# Editing an antibody Fv against a DUF6908 domain-containing protein

The target is a DUF6908 domain-containing protein from Gammaproteobacteria: MKTVFEKNYDLMVKLGIILEDNTVPSYRKSISSGVMDLVVERNELTDGFNDQKCIGFSIAHYFVQCGDLCSDPIMEILYYPDTNMVEAYSFEMSLPPMYEVVYPLPGKVNVKAKKSQNSFLHSWLNNLVAQGHGVKWEDRSAAA

The starting Fv, numbered sequentially along each chain, is: VH: EVQLQESGPSLVKPSQTLSLTCSVTGDFVTFRSSSWIRKFPGNKLEYMGYINFIGLINYHPSLKSRISITRDTSKNQHYLQLSSVTTEDTATYYCANRKGIYWGEGTLVTVSA VL: DIVLTQSPATLSVTPGDSVSLSCRASQSIGTDLHWYQQKSHESPRLLIKYADILLSGIPSRFSGSGSGTDFTLSINSVETEDFGMYFCQQRYEEPYTFGGGTKLEIK

Predicted complex (target, then binder):
């Protein structure tokens, strides 16, 4: 029986968020007709977190309200290549304003947030698959 | 809405420790990457290092033996210490958050006998 | 360390001219190249991230292009407020590095 951390890793690979070479691209946008775009952005090097190799990245849906770029939601994710697991680090929404972290201080974990955010991530990733994300990625280089 | 402000001495003697504070309003230090950059006379920029969103630290290799970047999440501040300064450390020092989206105003630090 | 070479060092133009600023990396950095503007007595301002993504609030006359080792910042119809220094930065691998800058000045 796979844990939620392993299941979420599998879904991230299926969606092309985590690549076959165990990397996360620095920035990518997945496009699917009729639904919000998915933005993936890699964070700074996070190796050594929990004494493991660790790659941090965000996944997000954004919208514009009154000229401001807002999230609905954005999650920061920790990826552990040595064990093929991912976990949620934080959850944020702009409307209503909400911001919650799983590891608020060194050596401290919010157990309730860990359970709820990883469960939400699992549901969200399944929805992204059903919406057809991970197939069409925005071309960032303009053709001359 | 997000504001960063550097504070600390503008004049430091050679061999002393340079200590600067970055005070942040409108954002949370614990959940954001915090970094220090300096600009030398002649417009050369150097990325000194960072403390990332999960609290891990990276320093420029040339500074590793004498730099310390720390943060205090209860005060929403992060700090730079640079020991054993020389006149070559004279520069404008900036703090920055969110991968360079937000910058402080900068503070000129002169190292002179 | 990844070296970023900016050219030209100085670019003298009249308002209304269109310009291109070059940044070349000593190794491939994908699209992990970012552009800053710094006017006299101001802090750097991030204009473009990941080679071609314009930040909110930056005028549409600014654009970026490139991948790998060769990158360009373009300004269509320079305005008087655009004069100042322009720096590229790579965040592909530590230590993060900046280019030497291009000064955009009035002719």
């Amino acid at each position: 029986m796979k844990t939620v951390f392993e299941k979420n890793y599998d879904l991230m690979v299926k969606l092309g968020i985590i690549l076959e070479d165990n990397t996360v691209p620095s920035y990518r946008k997945s496009i699917s007709s009729g639904v919000m775009d998915l933005v993936v952005e890699r964070n700074e090097l996070t190796d050594g977190f929990n004494d493991q190799k660790c790659i941090g990245f965000s996944i997000a849906h954004y919208f514009v309200q009154c000229g401001d770029l807002c999230s609905d939601p954005i999650m920061e994710i920790l990826y552990y290549p040595d064990t093929n697991m991912v976990e949620a680090y934080s959850f944020e929404m702009s409307l209503p304003p909400m911001y919650e972290v799983v590891y608020p201080l060194p050596g401290k974990v919010n157990v309730k947030a860990k359970k709820s955010q990883n469960s939400f991530l699992h549901s969200w990733l399944n929805n992204l698959v059903a919406q057809g994300h991970g197939v069409k990625w925005e071309d960032r280089s303009a053709a001359a | 809405e997000v504001q960063l402000q550097e504070s600390g001495p503008s004049l430091v003697k050679p061999s002393q420790t340079l200590s600067l504070t970055c005070s942040v309003t409108g954002d949370f230090v614990t959940f954001r990457s915090s970094s220090w950059i300096r600009k030398f006379p002649g417009n050369k920029l150097e990325y000194m290092g960072y403390i990332n969103f999960i609290g891990l630290i990276n320093y420029h290799p040339s500074l590793k033996s004498r730099i310390s970047i720390t943060r205090d999440t209860s005060k929403n501040q992060h700090y730079l210490q640079l020991s054993s300064v020389t006149t070559e450390d004279t520069a404008t020092y900036y703090c920055a958050n969110r991968k360079g989206i937000y910058w402080g105003e900068g503070t000129l630090v002169t190292v002179s006998a | 360390d990844i070296v970023l070479t900016q050219s030209p060092a100085t670019l003298s133009v009249t308002p209304g001219d269109s310009v291109s600023l070059s940044c070349r990396a000593s190794q491939s950095i994908g699209t992990d190249l970012h552009w800053y503007q710094q006017k006299s007595h101001e802090s750097p301002r991030l204009l473009i991230k990941y080679a071609d993504i314009l930040l909110s609030g930056i005028p549409s006359r600014f654009s970026g292009s490139g991948s790998g080792t060769d990158f360009t910042l373009s300004i269509n119809s320079v305005e008087t407020e655009d004069f100042g220094m322009y720096f590229c930065q790579q965040r592909y691998e530590e230590p993060y590095t900046f280019g030497g800058g291009t000064k955009l000045e009035i002719k």

All structures and binding effects described here come from computation, not measurement.

## 1. VL R91K

Once VL R91K is in the sequence, predicted affinity is about the same. In CDR-L3, lysine keeps the salt bridge that arginine makes with target E44, so either positive side chain seems to serve. Elsewhere, VH K99 packs against target N43 and VL K49 pairs with target E41, to no net benefit. The starting design remains the baseline.

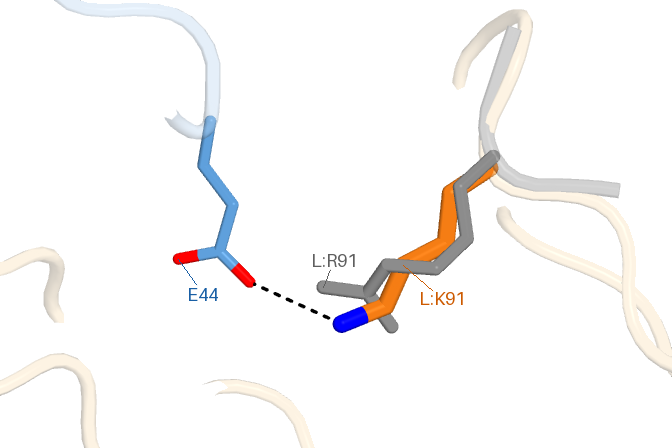
VL R91K beside target E44, with the old side chain in gray, the new one in orange and target residues in blue. These views use one predicted model apiece and draw its polar contacts as dashes; a bond that most other predictions lack is treated as absent in the text.

## 2. VH N52D, VH F53R and VL I53V

What happens to predicted binding with VH N52D, VH F53R and VL I53V is that it drops sharply. The mutant cannot be placed reliably on the target, so only the old contacts guide us.

In CDR-H2, N52 hydrogen-bonds to the backbone of target L45, while F53 lies against target N43, T46, L78 and Y89. In CDR-L2, I53 touches target Y27. Putting charges into a closely packed CDR-H2 could be costly, but no edit is tested separately. The baseline stays.

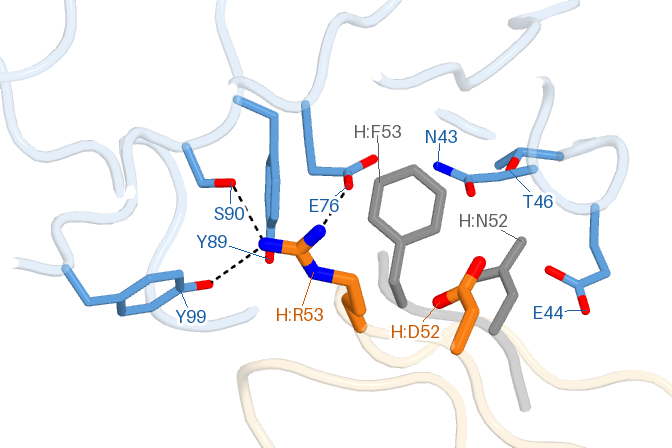
VH F53R and N52D with target N43, E44, T46, E76, Y89, S90 and Y99.

## 3. VH Y50M, VH N52K and VL D52Y

When VH Y50M, VH N52K and VL D52Y are applied, contact with the target should weaken greatly. No dependable complex emerges.

The edits remove the VH Y50 ring from target E44, replace the VH N52 amide that bonds to the target L45 backbone, and take away the VL D52 charge that pairs with target R140. Any of these could matter, and none is kept.

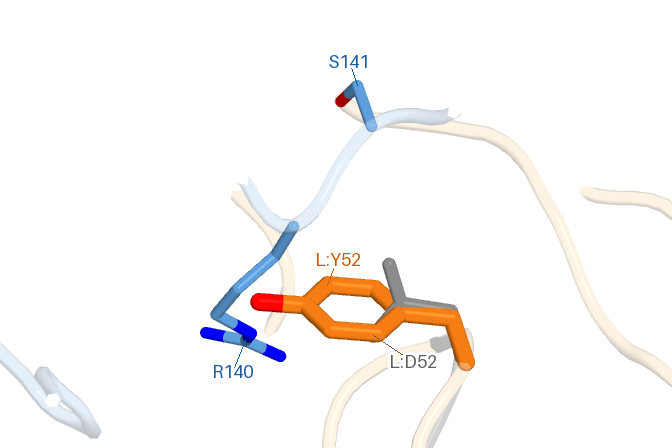
VL D52Y near target R140 and S141, with the mutant laid onto the baseline's pose.

## 4. VL I53W

The modelled interaction between the target and the VL I53W mutant suffers badly. Isoleucine at this CDR-L2 position rests against Y27, on a target strand; with tryptophan, the binding arrangement becomes uncertain. Both residues are hydrophobic, so the likely problem is bulk or shape: an indole may not fit here. The baseline keeps I53.

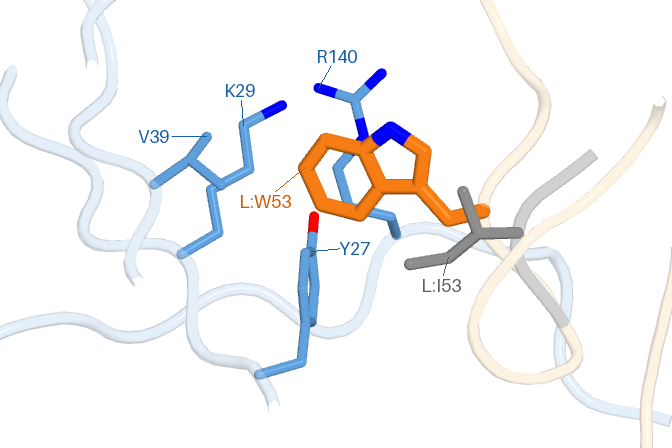
VL I53W with target Y27, K29, V39 and R140.

## 5. VH F31W

Once VH F31W is in the sequence, affinity is expected to stay much as it was. Phenylalanine in CDR-H1 lies on target Y99 and V101, and tryptophan keeps those contacts while reaching target P104. There appears to be room for a larger ring, but touching more of the target does not automatically help. The edit is set aside.

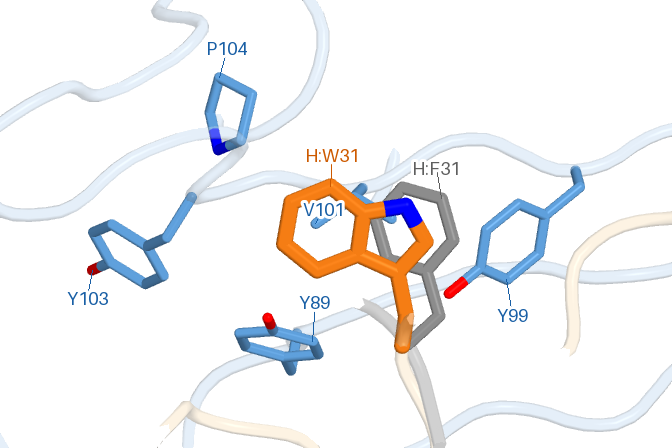
VH F31W with target Y89, Y99, V101, Y103 and P104.

## 6. VH T30L

What happens to computed binding with VH T30L is that it goes up. Threonine in CDR-H1 only grazes target Y89 and P104, whereas leucine settles against target V101. A longer, nonpolar side chain plausibly covers this hydrophobic surface better.

The effect may also spread: VH Y50 gains a hydrogen bond to the backbone of target L45, and VL E94 packs against that same residue. This mutant becomes the baseline.

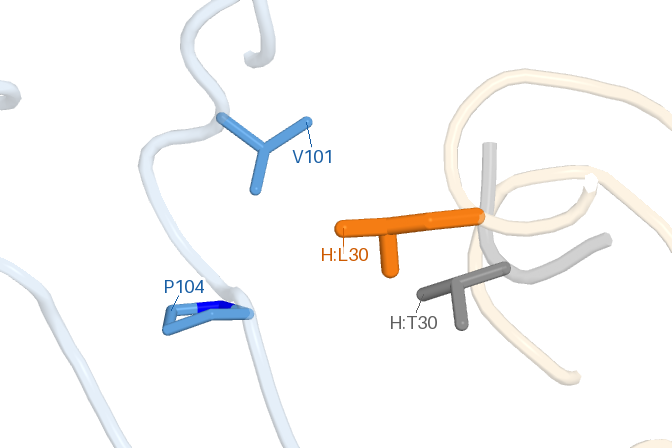
VH T30L with target V101 and P104.

## 7. VL T31F and VL E94P

When VL T31F and VL E94P are applied, contact with the target should strengthen. In CDR-L1, threonine's hydrogen bond to target R140 gives way to phenylalanine packing against it, a pairing that suits arginine's flat, positive end.

In CDR-L3, glutamate touches target L45 and bonds to its backbone, while proline makes no consistent contact in this model. VH K99 also loses its hydrogen bond to target N43. The new ring may outweigh these losses, or proline may help by stiffening its loop; the two cannot be separated. Both edits enter the baseline.

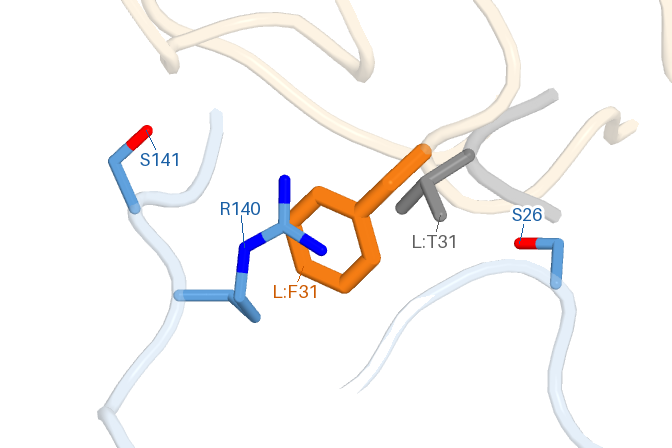
VL T31F with target S26, R140 and S141.

## 8. VH L30I, VL I29V and VL I53V

The predicted interaction between the target and the mutant carrying VH L30I, VL I29V and VL I53V is essentially unaffected. At VH 30, contact shifts from target V101 to P104. VL 29 has no stable contact either way, valine at VL 53 still meets target Y27, and VL K49 gains a salt bridge to target E41.

These conservative swaps are tolerated together, which suggests that the CDR-H2 edits caused the trouble in mutant 2. The baseline is unchanged.

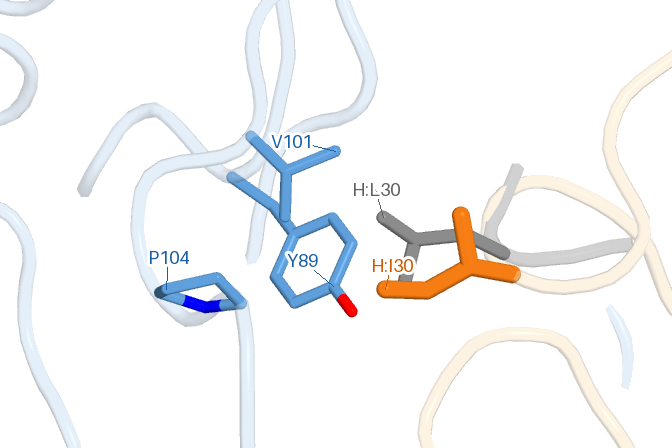
VH L30I with target Y89, V101 and P104.

## 9. VH K99S, VL D32N and VL D52T

Once VH K99S, VL D32N and VL D52T are in the sequence, predicted affinity is far lower, and no trustworthy placement is found.

In the baseline, K99 in CDR-H3 forms a salt bridge with target E41 and bonds to the backbone of target R42. VL D52 pairs with target R140, while VL D32 only brushes target S26 and R42. Every edit removes a charge, so lost charge complementarity is a reasonable explanation, though no single residue can be blamed. All three are discarded.

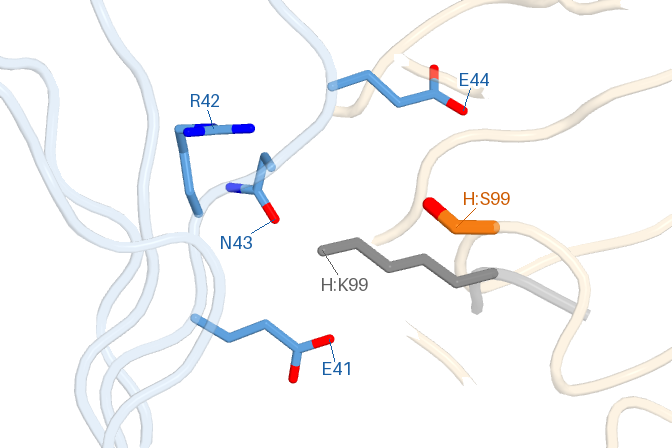
VH K99S with target E41, R42, N43 and E44.

## 10. VH F28R, VH F31M and VH I54L

What happens to modelled binding with VH F28R, F31M and I54L is that it improves. Arginine at 28 keeps phenylalanine's contact with target Y99 and adds a hydrogen bond to it. Methionine at 31 stays on target Y99 and V101, gives up E100, and reaches S90 and E92. In CDR-H2, leucine at 54 retains target T46, F49 and Y89 and adds L78.

Flexible or differently branched side chains may follow this surface more closely, although the gain belongs to the set as a whole. All three join the baseline.

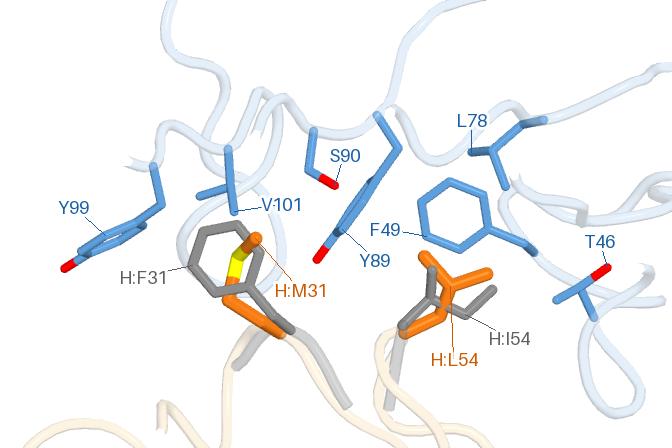
VH F31M and I54L with target T46, F49, L78, Y89, S90, Y99 and V101.

## 11. VH F53M

When VH F53M is applied, contact with the target should get stronger. Phenylalanine touches target N43, T46, L78 and Y89, and its backbone hydrogen-bonds to Y89. Methionine packs only against target E76 and Y89, without that bond.

The contacts alone do not explain the gain. Perhaps a slimmer, flexible, uncharged chain fits with less strain. M53 is carried forward in the new baseline.

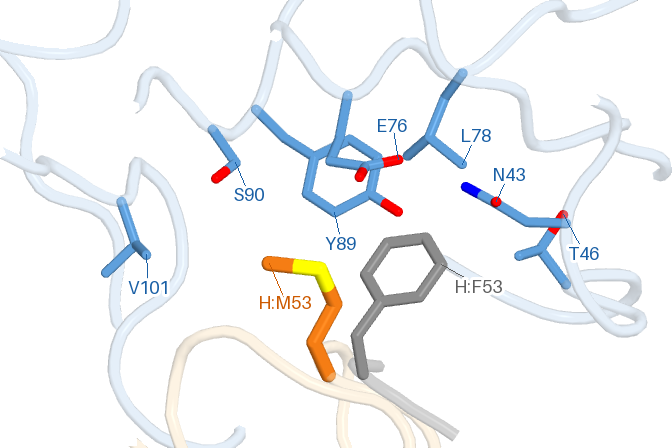
VH F53M with target N43, T46, E76, L78, Y89, S90 and V101.

## 12. VH L30K and VH L54I

The computed interaction between the target and the mutant with VH L30K and L54I suffers severely. Lysine at 30 keeps target V101 but trades P104 for Y99, bringing a charge to a largely nonpolar patch. Isoleucine at 54 keeps target F49 and Y89 and picks up L45, but leaves T46, L78 and Y103.

VH M53 gains a backbone bond to target Y89 and VH K99 touches target N43. However, hydrogen bonds disappear between VH Y50 and target L45, and between VL D52 and target S141, hinting that the whole Fv shifts. Earlier baselines accommodate I54, so lysine is the likelier culprit, though it is not isolated. Both leucines stay.

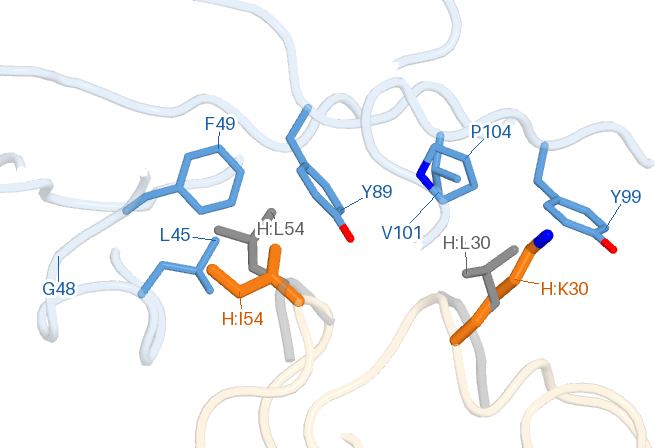
VH L54I and L30K with target L45, G48, F49, Y89, Y99, V101 and P104.

## 13. VH S33F

Once VH S33F is in the sequence, affinity is expected to be much lower. Serine in CDR-H1 hydrogen-bonds to target E44; phenylalanine can only press against this acidic loop residue.

Nearby, VH R28 loses its bond to target Y99, and VH L30 and M31 both leave target V101. New contacts from VH M53 to target Y89 and VH L54 to target L45 do not compensate. The ring probably both removes a polar partner and displaces CDR-H1. The baseline retains serine.

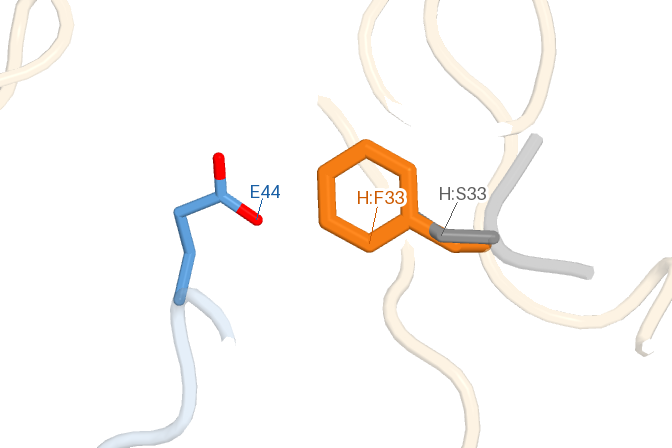
VH S33F beside target E44.

## 14. VH L30I, VH M53R and VL F31T

What happens to predicted binding with VH L30I, VH M53R and VL F31T is that it falls steeply, leaving no credible bound arrangement. The replaced residues sit on target V101 and P104 (VH L30), E76 and Y89 (VH M53), and R140 (VL F31).

VH I30 is tolerated in mutant 8, and VL T31 is the starting residue. Suspicion therefore falls on VH R53, shared with mutant 2. Even with acidic target E76 nearby, arginine may be too long or too costly to bury, but it is never tested alone. The baseline stands.

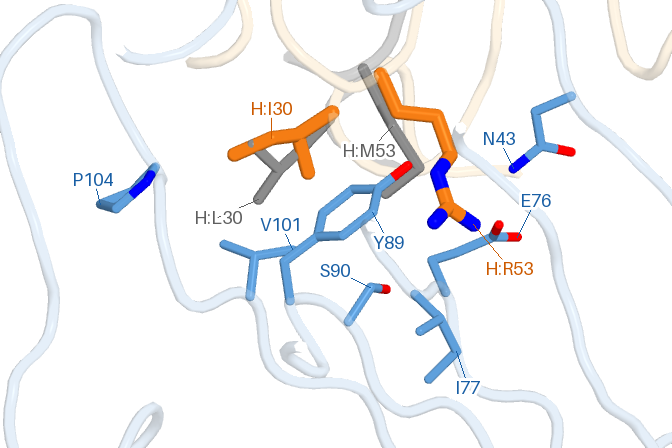
VH M53R and L30I with target N43, E76, I77, Y89, S90, V101 and P104, with the mutant laid onto the baseline's pose.

## 15. VH R28K, VH M31E and VL Y50F

When VH R28K, VH M31E and VL Y50F are applied, contact with the target should weaken dramatically. Lysine at 28 loses arginine's hydrogen bond and hardly reaches target Y99. Glutamate at 31 abandons methionine's contacts with target E92, Y99 and V101, possibly repelled by E92. In CDR-L2, phenylalanine keeps tyrosine's packing on target S26, Y27 and E41, but lacks the hydroxyl that bonds to E41.

VL K49 gains a salt bridge to target E41, while VH L30 leaves target V101 and VL D52 loses a bond to target S141. The damage may be shared among the edits, and none is adopted.

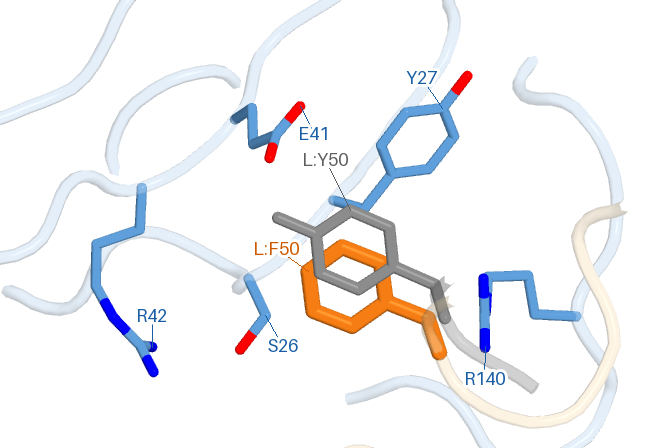
VL Y50F with target S26, Y27, E41, R42 and R140.

## What the predictions favor against this target

The best design is mutant 11, which carries VH F28R, T30L, F31M, F53M and I54L, plus VL T31F and E94P. It is predicted to bind far better than the start, with a confidently modelled interface.

Its sequence is: VH: EVQLQESGPSLVKPSQTLSLTCSVTGDRVLMRSSSWIRKFPGNKLEYMGYINMLGLINYHPSLKSRISITRDTSKNQHYLQLSSVTTEDTATYYCANRKGIYWGEGTLVTVSA VL: DIVLTQSPATLSVTPGDSVSLSCRASQSIGFDLHWYQQKSHESPRLLIKYADILLSGIPSRFSGSGSGTDFTLSINSVETEDFGMYFCQQRYEPPYTFGGGTKLEIK

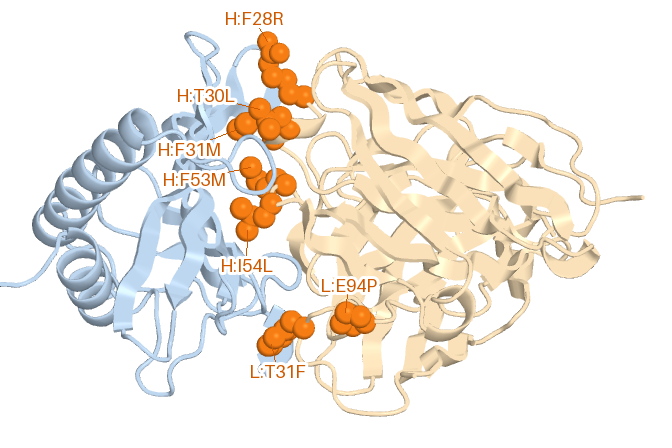
The final complex, with the target in pale blue, the binder in pale orange and side chains that differ from the start as orange spheres.

The predictions favor hydrophobic coverage of the target's strands and neighboring loops. Target V101 and P104 suit leucine or isoleucine at VH 30. Around target Y99, the best design has methionine at VH 31 and a hydrogen-bonding arginine at VH 28. The surface around target F49, L78 and Y89 suits methionine at VH 53 and leucine at VH 54.

They also favor keeping complementary charges: VH K99 for target E41, arginine or lysine at VL 91 for E44, VH R32 for E92, VL D32 for R42, and VL D52 for R140, against which VL F31 also packs. Polar partners complete the fit, with a small VH S33 at target E44, VH Y50 and N52 at the L45 backbone, and VL Y50 at E41.

The clearest things to avoid are bulky rings at VH 33 and VL 53, each sharply unfavorable on its own; a modest aliphatic residue suits VL 53 beside target Y27. Evidence from combined edits also argues against introducing charge at VH 30, 31, 52 or 53, and against removing the charges that pair with the target.